# Reading a nanobody's interface with a GAF domain, mutation by mutation

The target was a GAF domain-containing protein from the bacterial family Comamonadaceae, possibly a single domain of a longer chain. Its site combined strands and loops, with aromatic and aliphatic side chains alongside several charged ones. The binder was a 125-residue nanobody.

Target sequence: MPIPRSLEGLTATVQTDGAAAAIRYLNDGVAHRFTGLYLLENGVMRNLLLYDKAGEIRPTYLAEVPLETSFCQFVLRDGVFTTSDSALDSRLDGHPYQGVMVSYHGVPWQTSNGEIGGTLCHFDLLPLDISDTEFALLQMAAQLLPAHLPAYPAA

Starting nanobody: QVQLVESGGGSVQAGGSLRLSCVASGDLSGIQTMGWFRQAPGKEREGVAALLPFFGKTYYADSVKGRFTVSLDNAKNTVYLQMNSLKPEDTALYYCAAFEIPVSGGIDEGDVKYWGQGTQVTVSA

Structure prediction before any mutation:
Amino acid sequence: MPIPRSLEGLTATVQTDGAAAAIRYLNDGVAHRFTGLYLLENGVMRNLLLYDKAGEIRPTYLAEVPLETSFCQFVLRDGVFTTSDSALDSRLDGHPYQGVMVSYHGVPWQTSNGEIGGTLCHFDLLPLDISDTEFALLQMAAQLLPAHLPAYPAA
Amino acid sequence: QVQLVESGGGSVQAGGSLRLSCVASGDLSGIQTMGWFRQAPGKEREGVAALLPFFGKTYYADSVKGRFTVSLDNAKNTVYLQMNSLKPEDTALYYCAAFEIPVSGGIDEGDVKYWGQGTQVTVSA
Repeated sequence: MPIPRSLEGLTATVQTDGAAAAIRYLNDGVAHRFTGLYLLENGVMRNLLLYDKAGEIRPTYLAEVPLETSFCQFVLRDGVFTTSDSALDSRLDGHPYQGVMVSYHGVPWQTSNGEIGGTLCHFDLLPLDISDTEFALLQMAAQLLPAHLPAYPAA
Repeated sequence: QVQLVESGGGSVQAGGSLRLSCVASGDLSGIQTMGWFRQAPGKEREGVAALLPFFGKTYYADSVKGRFTVSLDNAKNTVYLQMNSLKPEDTALYYCAAFEIPVSGGIDEGDVKYWGQGTQVTVSA
């Protein structure tokens, strides 16, 4: 039987196939081309996991983005950040990615200590909405996934 | 610091093709756009093509659309400009450029952070 699209299905996916598979699982429920998980480290957002529906390989140097040039800054400041069309969103006036990263739906995730670890987001070059159900699943994934992330080398 | 080294320039007859290469080296973190500019004799430098490596999105000046293609080989950190159906008005010094911001329509030289030294393209009638 197919596994229902739910917290139970997400949890089973993470336990069986790992956090990268869970990122794909989240992305399968939305139209957004990308779903990414980012770590905040010393004012820089570092991509830990990315799913791209187009399957393109990116240069390794693009794994790091300054916090101030990403929409992640608003997630970390305000708790969540969503825009279905950044070109029309006056909160983003002057931001270099306004009109480039057109849709963005992001939530924070926390370390085991309860401190802000980074962001989990869906984004695209096209204007897109997210359903309440899929946004709730993204928020639940942000609670689940940190325990399943790979260990990192010391900085 | 980023270094950009162009190659592949030369002379060709109208209707011909050339492929320019630009090898990027150094600390590439923060680079959000790679692109090409050109400067014809007596003219201001103008944007030709740009590529956003993260998104794979490309932009072209109207004068080169359908004739030029910008692409990236991430394994070699090399951006290419394939120039087909060349015209005498394409004669220029071609510069590779790197930006720390995403371009979103216009390819504005005021936003460029790093420049190459340029490679000459000459198209004879």

Nothing was measured in a lab: every structure and every outcome here is a computer prediction. Residues are numbered sequentially along each chain, not by an antibody convention.

At the start, the nanobody's CDR1 loop lay against target Tyr61, CDR2 reached target Phe34 and Phe123, and CDR3 met the target loop around Pro96. All mutations were in the nanobody. Each mutant was built from and compared with the best design so far, called the reference.

## 1. Leu28Ile

Leu28, in CDR1, rested against target Tyr61. Replacing it with isoleucine put the mutant far behind in the prediction, with no reliable placement on the target. The two side chains are the same size, so the likely problem was shape: isoleucine branches closer to the backbone.

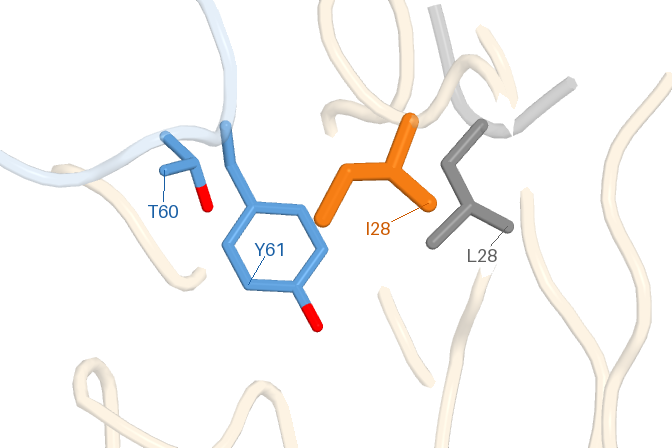
Leu28Ile beside target Thr60 and Tyr61, with the old side chain in gray, the new one in orange and target residues in blue. Throughout, dashed lines are the polar contacts of just the one model drawn; some don't hold up in repeat predictions, and the text doesn't count them.

## 2. Phe55Trp

In CDR2, Phe55 lay against target Phe34, Phe123 and Leu125, and its backbone hydrogen-bonded to target Arg33. Tryptophan scored far below the reference. No dependable complex emerged, perhaps because the larger double ring did not fit this hydrophobic space.

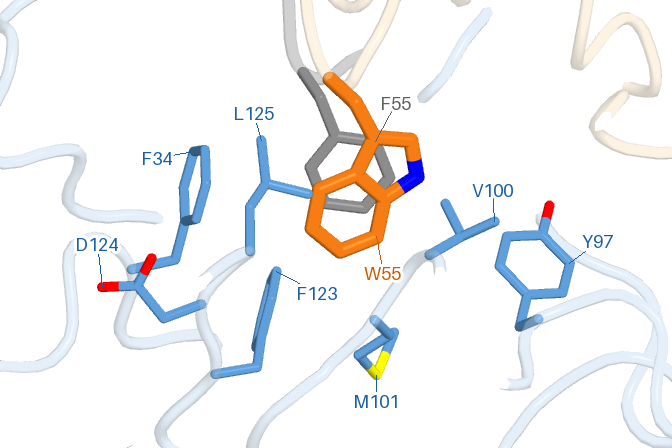
Phe55Trp among target Phe34, Tyr97, Val100, Phe123 and Leu125.

## 3. Leu28Val+Phe54Tyr

Binder Leu28 contacted target Tyr61, while Phe54 of CDR2 nestled among target Phe34, Leu50, Arg58, Leu62 and Phe123, its backbone hydrogen-bonded to that arginine. Predicted binding was greatly reduced, and the nanobody's position became uncertain. A shortened side chain at 28 or a hydroxyl in the greasy pocket around 54 could each have been responsible.

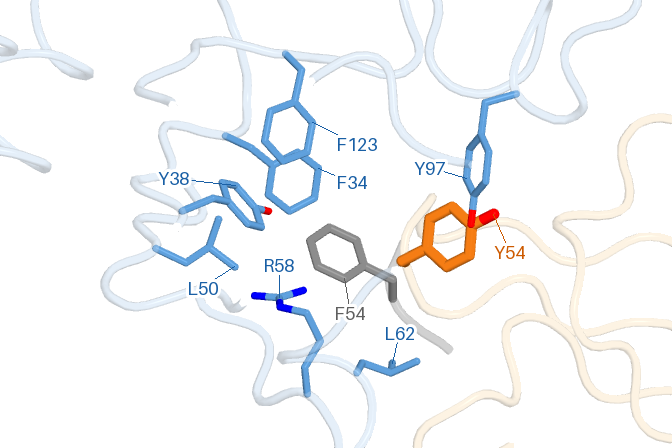
Phe54Tyr laid onto the reference pose, near target Phe34, Leu50, Arg58, Leu62 and Phe123.

## 4. Ser29Pro+Leu52Met

Ser29 in CDR1 only grazed target Tyr61, as Leu52 in CDR2 did target Val100. This pair came out behind the reference. Pro29 brushed target Glu64, Met52 stayed in faint contact with target Val100, and binder Lys57 lost its packing against target Leu125. Proline may have constrained CDR1 awkwardly, but the two effects could not be separated.

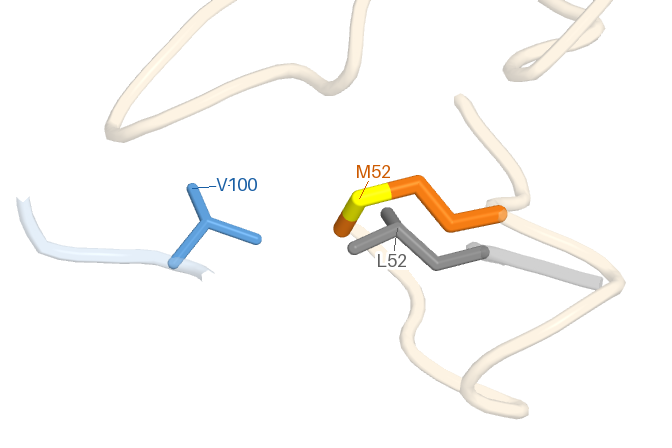
Leu52Met next to target Val100.

## 5. Phe54Ile

Here isoleucine replaced the ring that filled the pocket between target Phe34, Leu50, Leu62 and Phe123. The mutation was predicted to be very harmful. Ile54 only skimmed target Phe34 and Leu62, and a new contact between binder Phe55 and target Met101 did not compensate. Hydrophobicity without the ring's reach was apparently not enough.

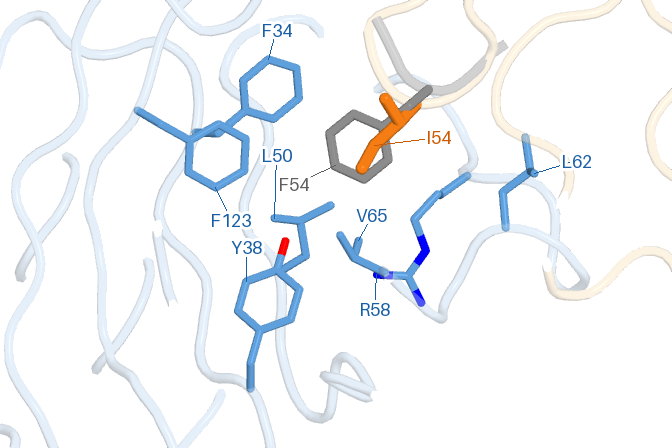
Phe54Ile among target Phe34, Leu50, Arg58, Leu62 and Phe123.

## 6. Ser29Asp+Pro102Phe

Binder Ser29 sat at the edge of target Tyr61, while Pro102 in CDR3 was tucked against target Pro96, Tyr97 and Val100. The mutant fell far behind in the prediction and had no trustworthy pose. Either the added charge or the exchange of a compact, rigid proline for a bulky ring might have caused this.

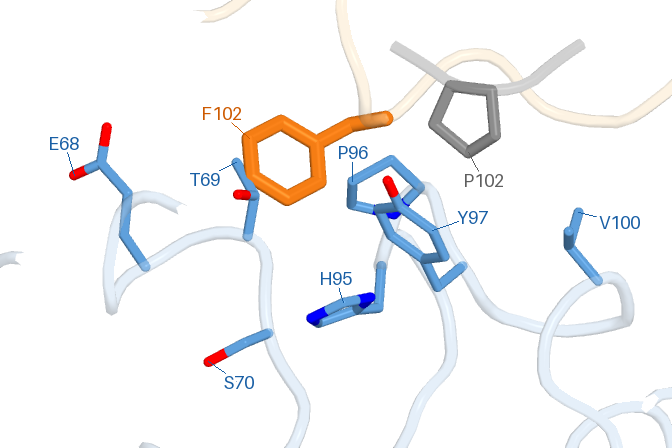
Pro102Phe laid onto the reference pose, near target His95, Pro96, Tyr97 and Val100.

## 7. Ser29Asp

This time aspartate alone replaced the serine that grazed target Tyr61. It scored below the reference. Asp29 sat close to target Glu64, and the two negative charges probably repelled each other. The loss was smaller than in the preceding double mutant, suggesting that Pro102Phe had added harm there.

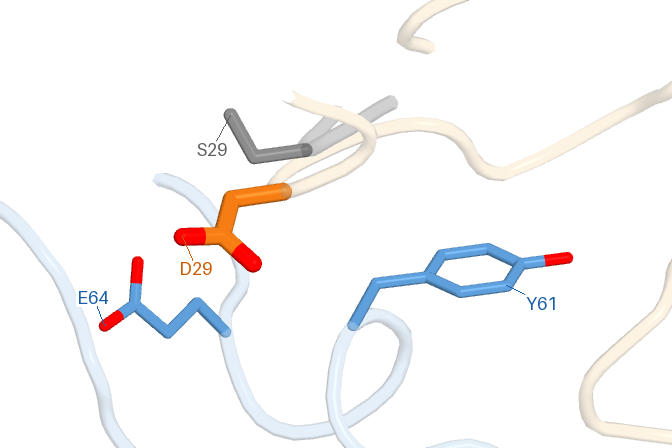
Ser29Asp with target Tyr61 and Glu64.

## 8. Val103Pro

Val103, in CDR3, made only glancing contact with target Val100. With proline there, predicted binding improved, and this mutant became the reference. Pro103 had no consistent contact with the target, so contacts did not explain the gain. One possibility is that it stiffened the loop and steadied its neighbor Pro102.

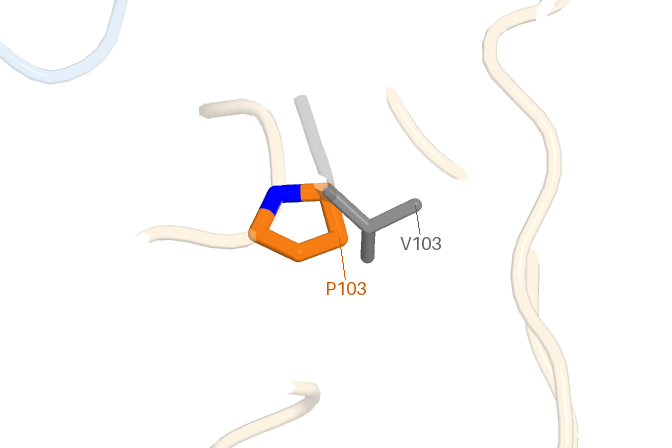
Val103Pro, with no target residue close enough to be drawn.

## 9. Gly30Arg+Gln32Ala

Both mutations lay in CDR1, where Gly30 hardly reached target Glu64 and Gln32 hydrogen-bonded to target Tyr97. The mutant came out ahead in the prediction, and both changes joined Val103Pro in the reference.

Arg30 lay along target Glu64 and formed a salt bridge with it. Ala32 settled against target Leu62, which binder Pro53 no longer pressed on. The backbone of binder Ser29 also gained hydrogen bonds to the backbone of target Leu62, Ala63 and Glu64. Closer seating of CDR1 probably explained the gain, though neither mutation could be credited alone.

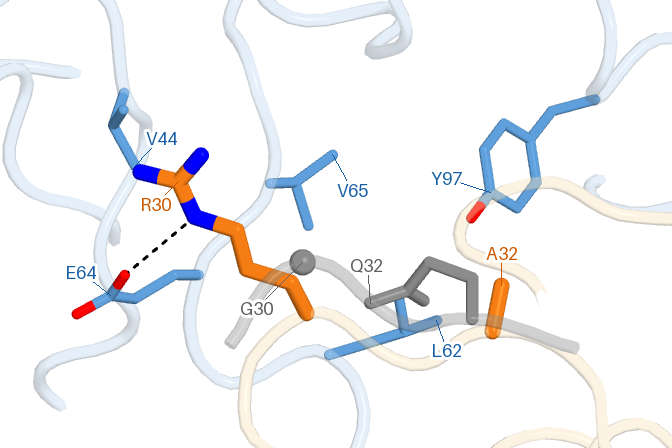
Gly30Arg+Gln32Ala with target Val44, Leu62, Glu64, Val65 and Tyr97.

## 10. Ile101Asn

Ile101 of CDR3 leaned on target Pro96. Asparagine reduced predicted binding. It still touched that proline, but binder Ser29 lost its backbone hydrogen bonds and binder Pro53 returned to target Leu62. A polar amide is a poorer partner for a proline ring, and the disturbance seemed to spread to CDR1.

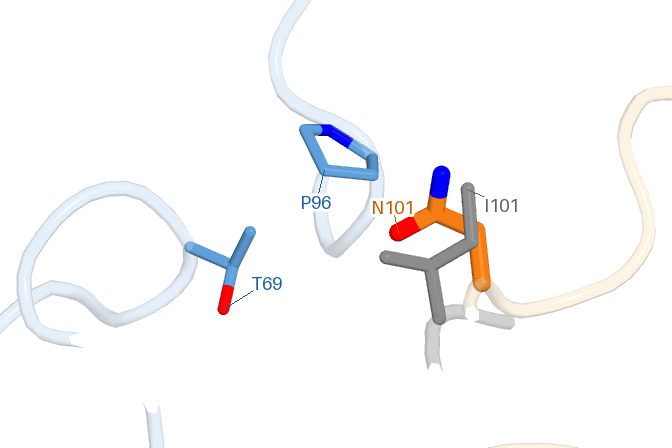
Ile101Asn near target Thr69 and Pro96.

## 11. Arg30Met

Methionine removed the charge with which binder Arg30 paired with target Glu64. The swap was predicted to be harmless, scoring about level with the reference, which kept its arginine. Met30 lay against target Glu64 and Pro66, and the CDR1 backbone bonds survived, although binder Phe55 lost its contact with target Phe34. The salt bridge therefore looked dispensable when another long side chain supplied packing.

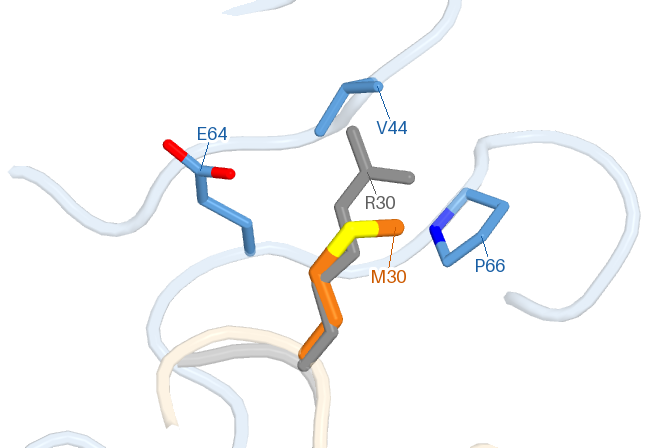
Arg30Met beside target Val44, Glu64 and Pro66.

## 12. Pro53Val+Phe54Leu

In the reference's CDR2, Pro53 rested on target Tyr61, and Phe54 sat among target Phe34, Leu50, Leu62 and Phe123. Together the mutations scored far below the reference.

The nanobody shifted, leaving Val53 just brushing target Leu62 and Leu54 just brushing target Val65. Binder Phe55 picked up target Met101, but the CDR1 backbone bonds disappeared. Loss of the ring was a plausible cause, given Phe54Ile, although losing the proline may also have mattered.

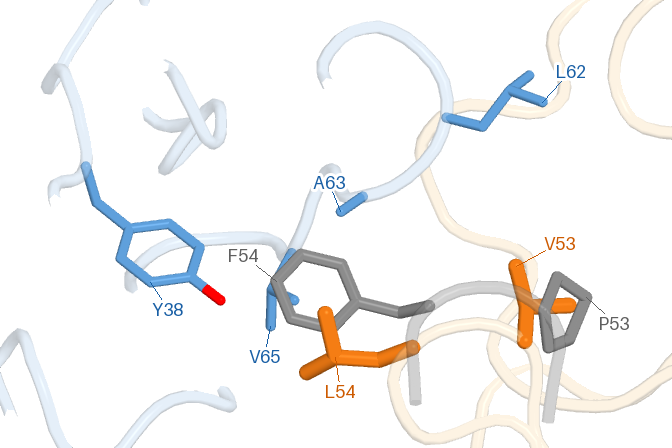
Pro53Val+Phe54Leu with the reference binder laid onto the new pose, near target Tyr38, Leu62, Ala63 and Val65.

## 13. Pro53Ser

This mutant changed only the CDR2 proline that rested on target Tyr61. It came out behind in the prediction. Ser53 contacted target Leu62 instead, and binder Arg30 gained packing with target Pro66 and a salt bridge to target Glu68, while binder Ser29 lost its backbone bonds. The rigid proline may have helped keep the neighboring loops aligned on the target.

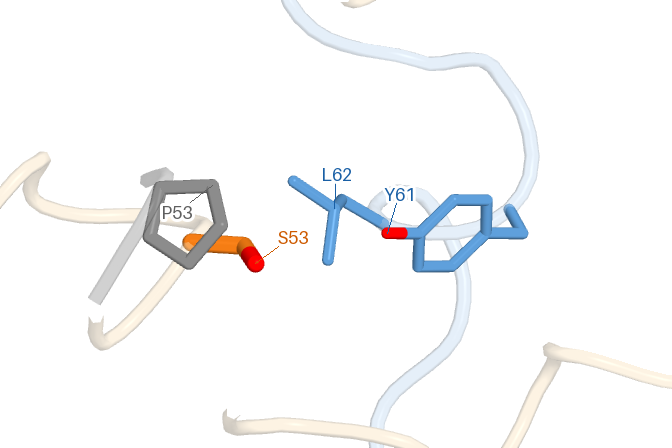
Pro53Ser with target Tyr61 and Leu62.

## 14. Leu52Asp+Tyr59Leu

These CDR2 residues both faced target Val100, with Leu52 now packed against it and Tyr59 at the fringe. Predicted binding dropped sharply, and no convincing arrangement of the complex remained. Putting a carboxylate against a valine was probably costly, though removal of the tyrosine could have contributed.

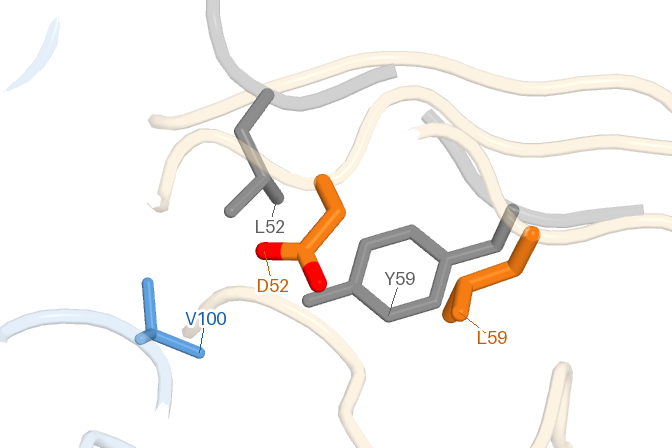
Leu52Asp+Tyr59Leu laid onto the reference pose, beside target Val100.

## 15. Phe54Glu

Glutamate replaced the ring enclosed by target Phe34, Leu50, Leu62 and Phe123. The prediction put it far behind the reference.

Glu54 made a backbone hydrogen bond to target Arg58 but none of the ring's packing, and the CDR1 backbone bonds were lost. New contacts from binder Arg30 to target Pro66 and Glu68, and from binder Phe55 to target Met101, did not rescue it. A charged group was presumably a poor match for so oily a pocket.

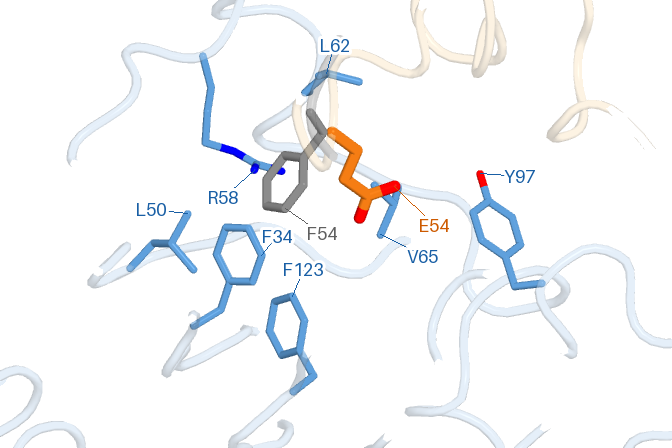
Phe54Glu with target Phe34, Leu50, Arg58, Leu62 and Phe123.

## 16. Arg30Ser

Serine shortened the CDR1 side chain that lay along target Glu64 and paired with its charge. This was predicted to be very harmful. Ser30 had no lasting target contact, binder Ser29 lost its backbone bonds, and binder Pro53 again met target Leu62. Since methionine had been tolerated, length and packing probably mattered more here than charge.

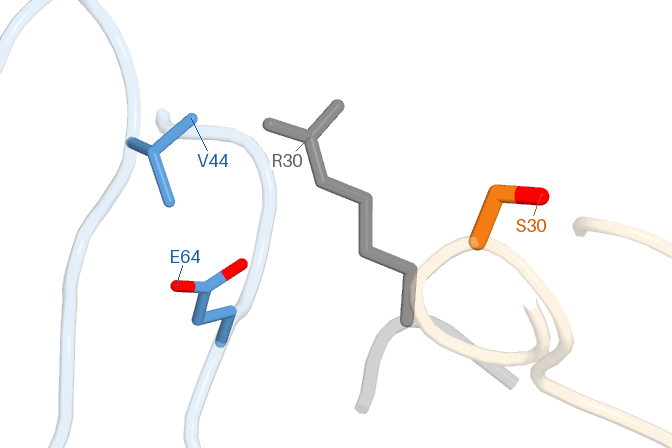
Arg30Ser near target Val44 and Glu64.

## 17. Ile31Tyr

Ile31, in CDR1, pressed against target Tyr61. The tyrosine mutant scored far below the reference and could not be placed reliably. With binder Leu28 and Pro53 also gathered around that target ring, there may have been no room for a larger side chain.

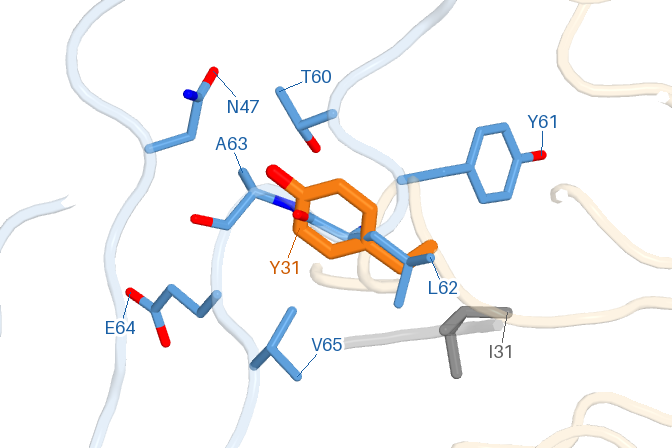
Ile31Tyr laid onto the reference pose, near target Asn47, Thr60, Tyr61 and Leu62.

## 18. Leu52Val

Valine trimmed the CDR2 leucine that lay against target Val100. Predicted binding was greatly reduced. Val52 made no stable target contact, and the CDR1 backbone bonds vanished, although binder Phe55 gained target Met101. The shorter branch probably could not span the gap, letting the interface loosen elsewhere.

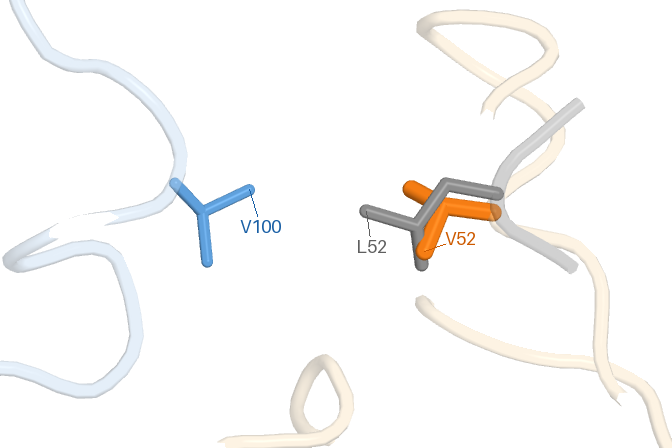
Leu52Val next to target Val100.

## The final design

The best design was mutant 9, carrying Gly30Arg+Gln32Ala+Val103Pro. It scored far above the starting nanobody, and its interface was predicted with confidence.

Final sequence: QVQLVESGGGSVQAGGSLRLSCVASGDLSRIATMGWFRQAPGKEREGVAALLPFFGKTYYADSVKGRFTVSLDNAKNTVYLQMNSLKPEDTALYYCAAFEIPPSGGIDEGDVKYWGQGTQVTVSA

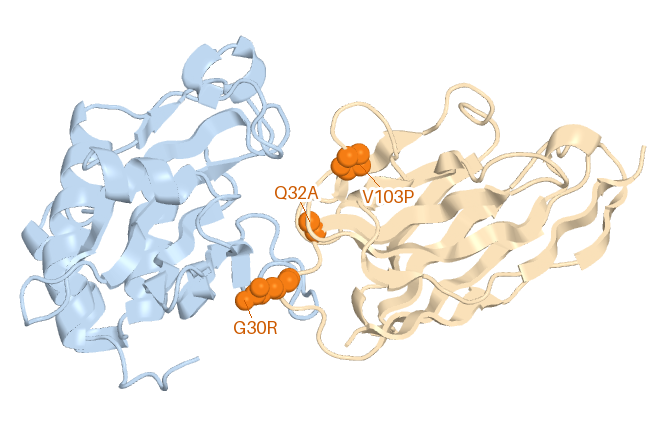
The whole final complex, with the target in pale blue, the binder in pale orange and the side chains that differ from the start as orange spheres.

## What this target wants from a binder

The predictions favored a closely fitted hydrophobic center in CDR2. Binder Phe54 filled the pocket of target Phe34, Leu50, Leu62 and Phe123, while binder Phe55 covered the adjoining surface out to target Tyr97, Val100 and Leu125. Phenylalanine was preferred at both positions, supported by a leucine at 52 that reached target Val100 and a proline at 53.

In CDR1, they favored Leu28 and Ile31 against target Tyr61, and Ser29 paired backbone to backbone with target Leu62 through Glu64. Position 30 did best with a long side chain, arginine or methionine, in a loop that also carried the small Ala32. In CDR3, nonpolar Ile101 and compact Pro102 suited the target's Pro96 loop, with proline preferred at 103. Framework Asn74 hydrogen-bonded to the backbone of target Ile57 but was never varied.

The predictions argued against negative charge near target Glu64 or in the hydrophobic pocket, shorter side chains at binder positions 30, 52 and 54, and extra bulk at 31, 55 and probably 102. They favored keeping the pocket filled and the CDR1 backbone paired over gaining contacts at the rim.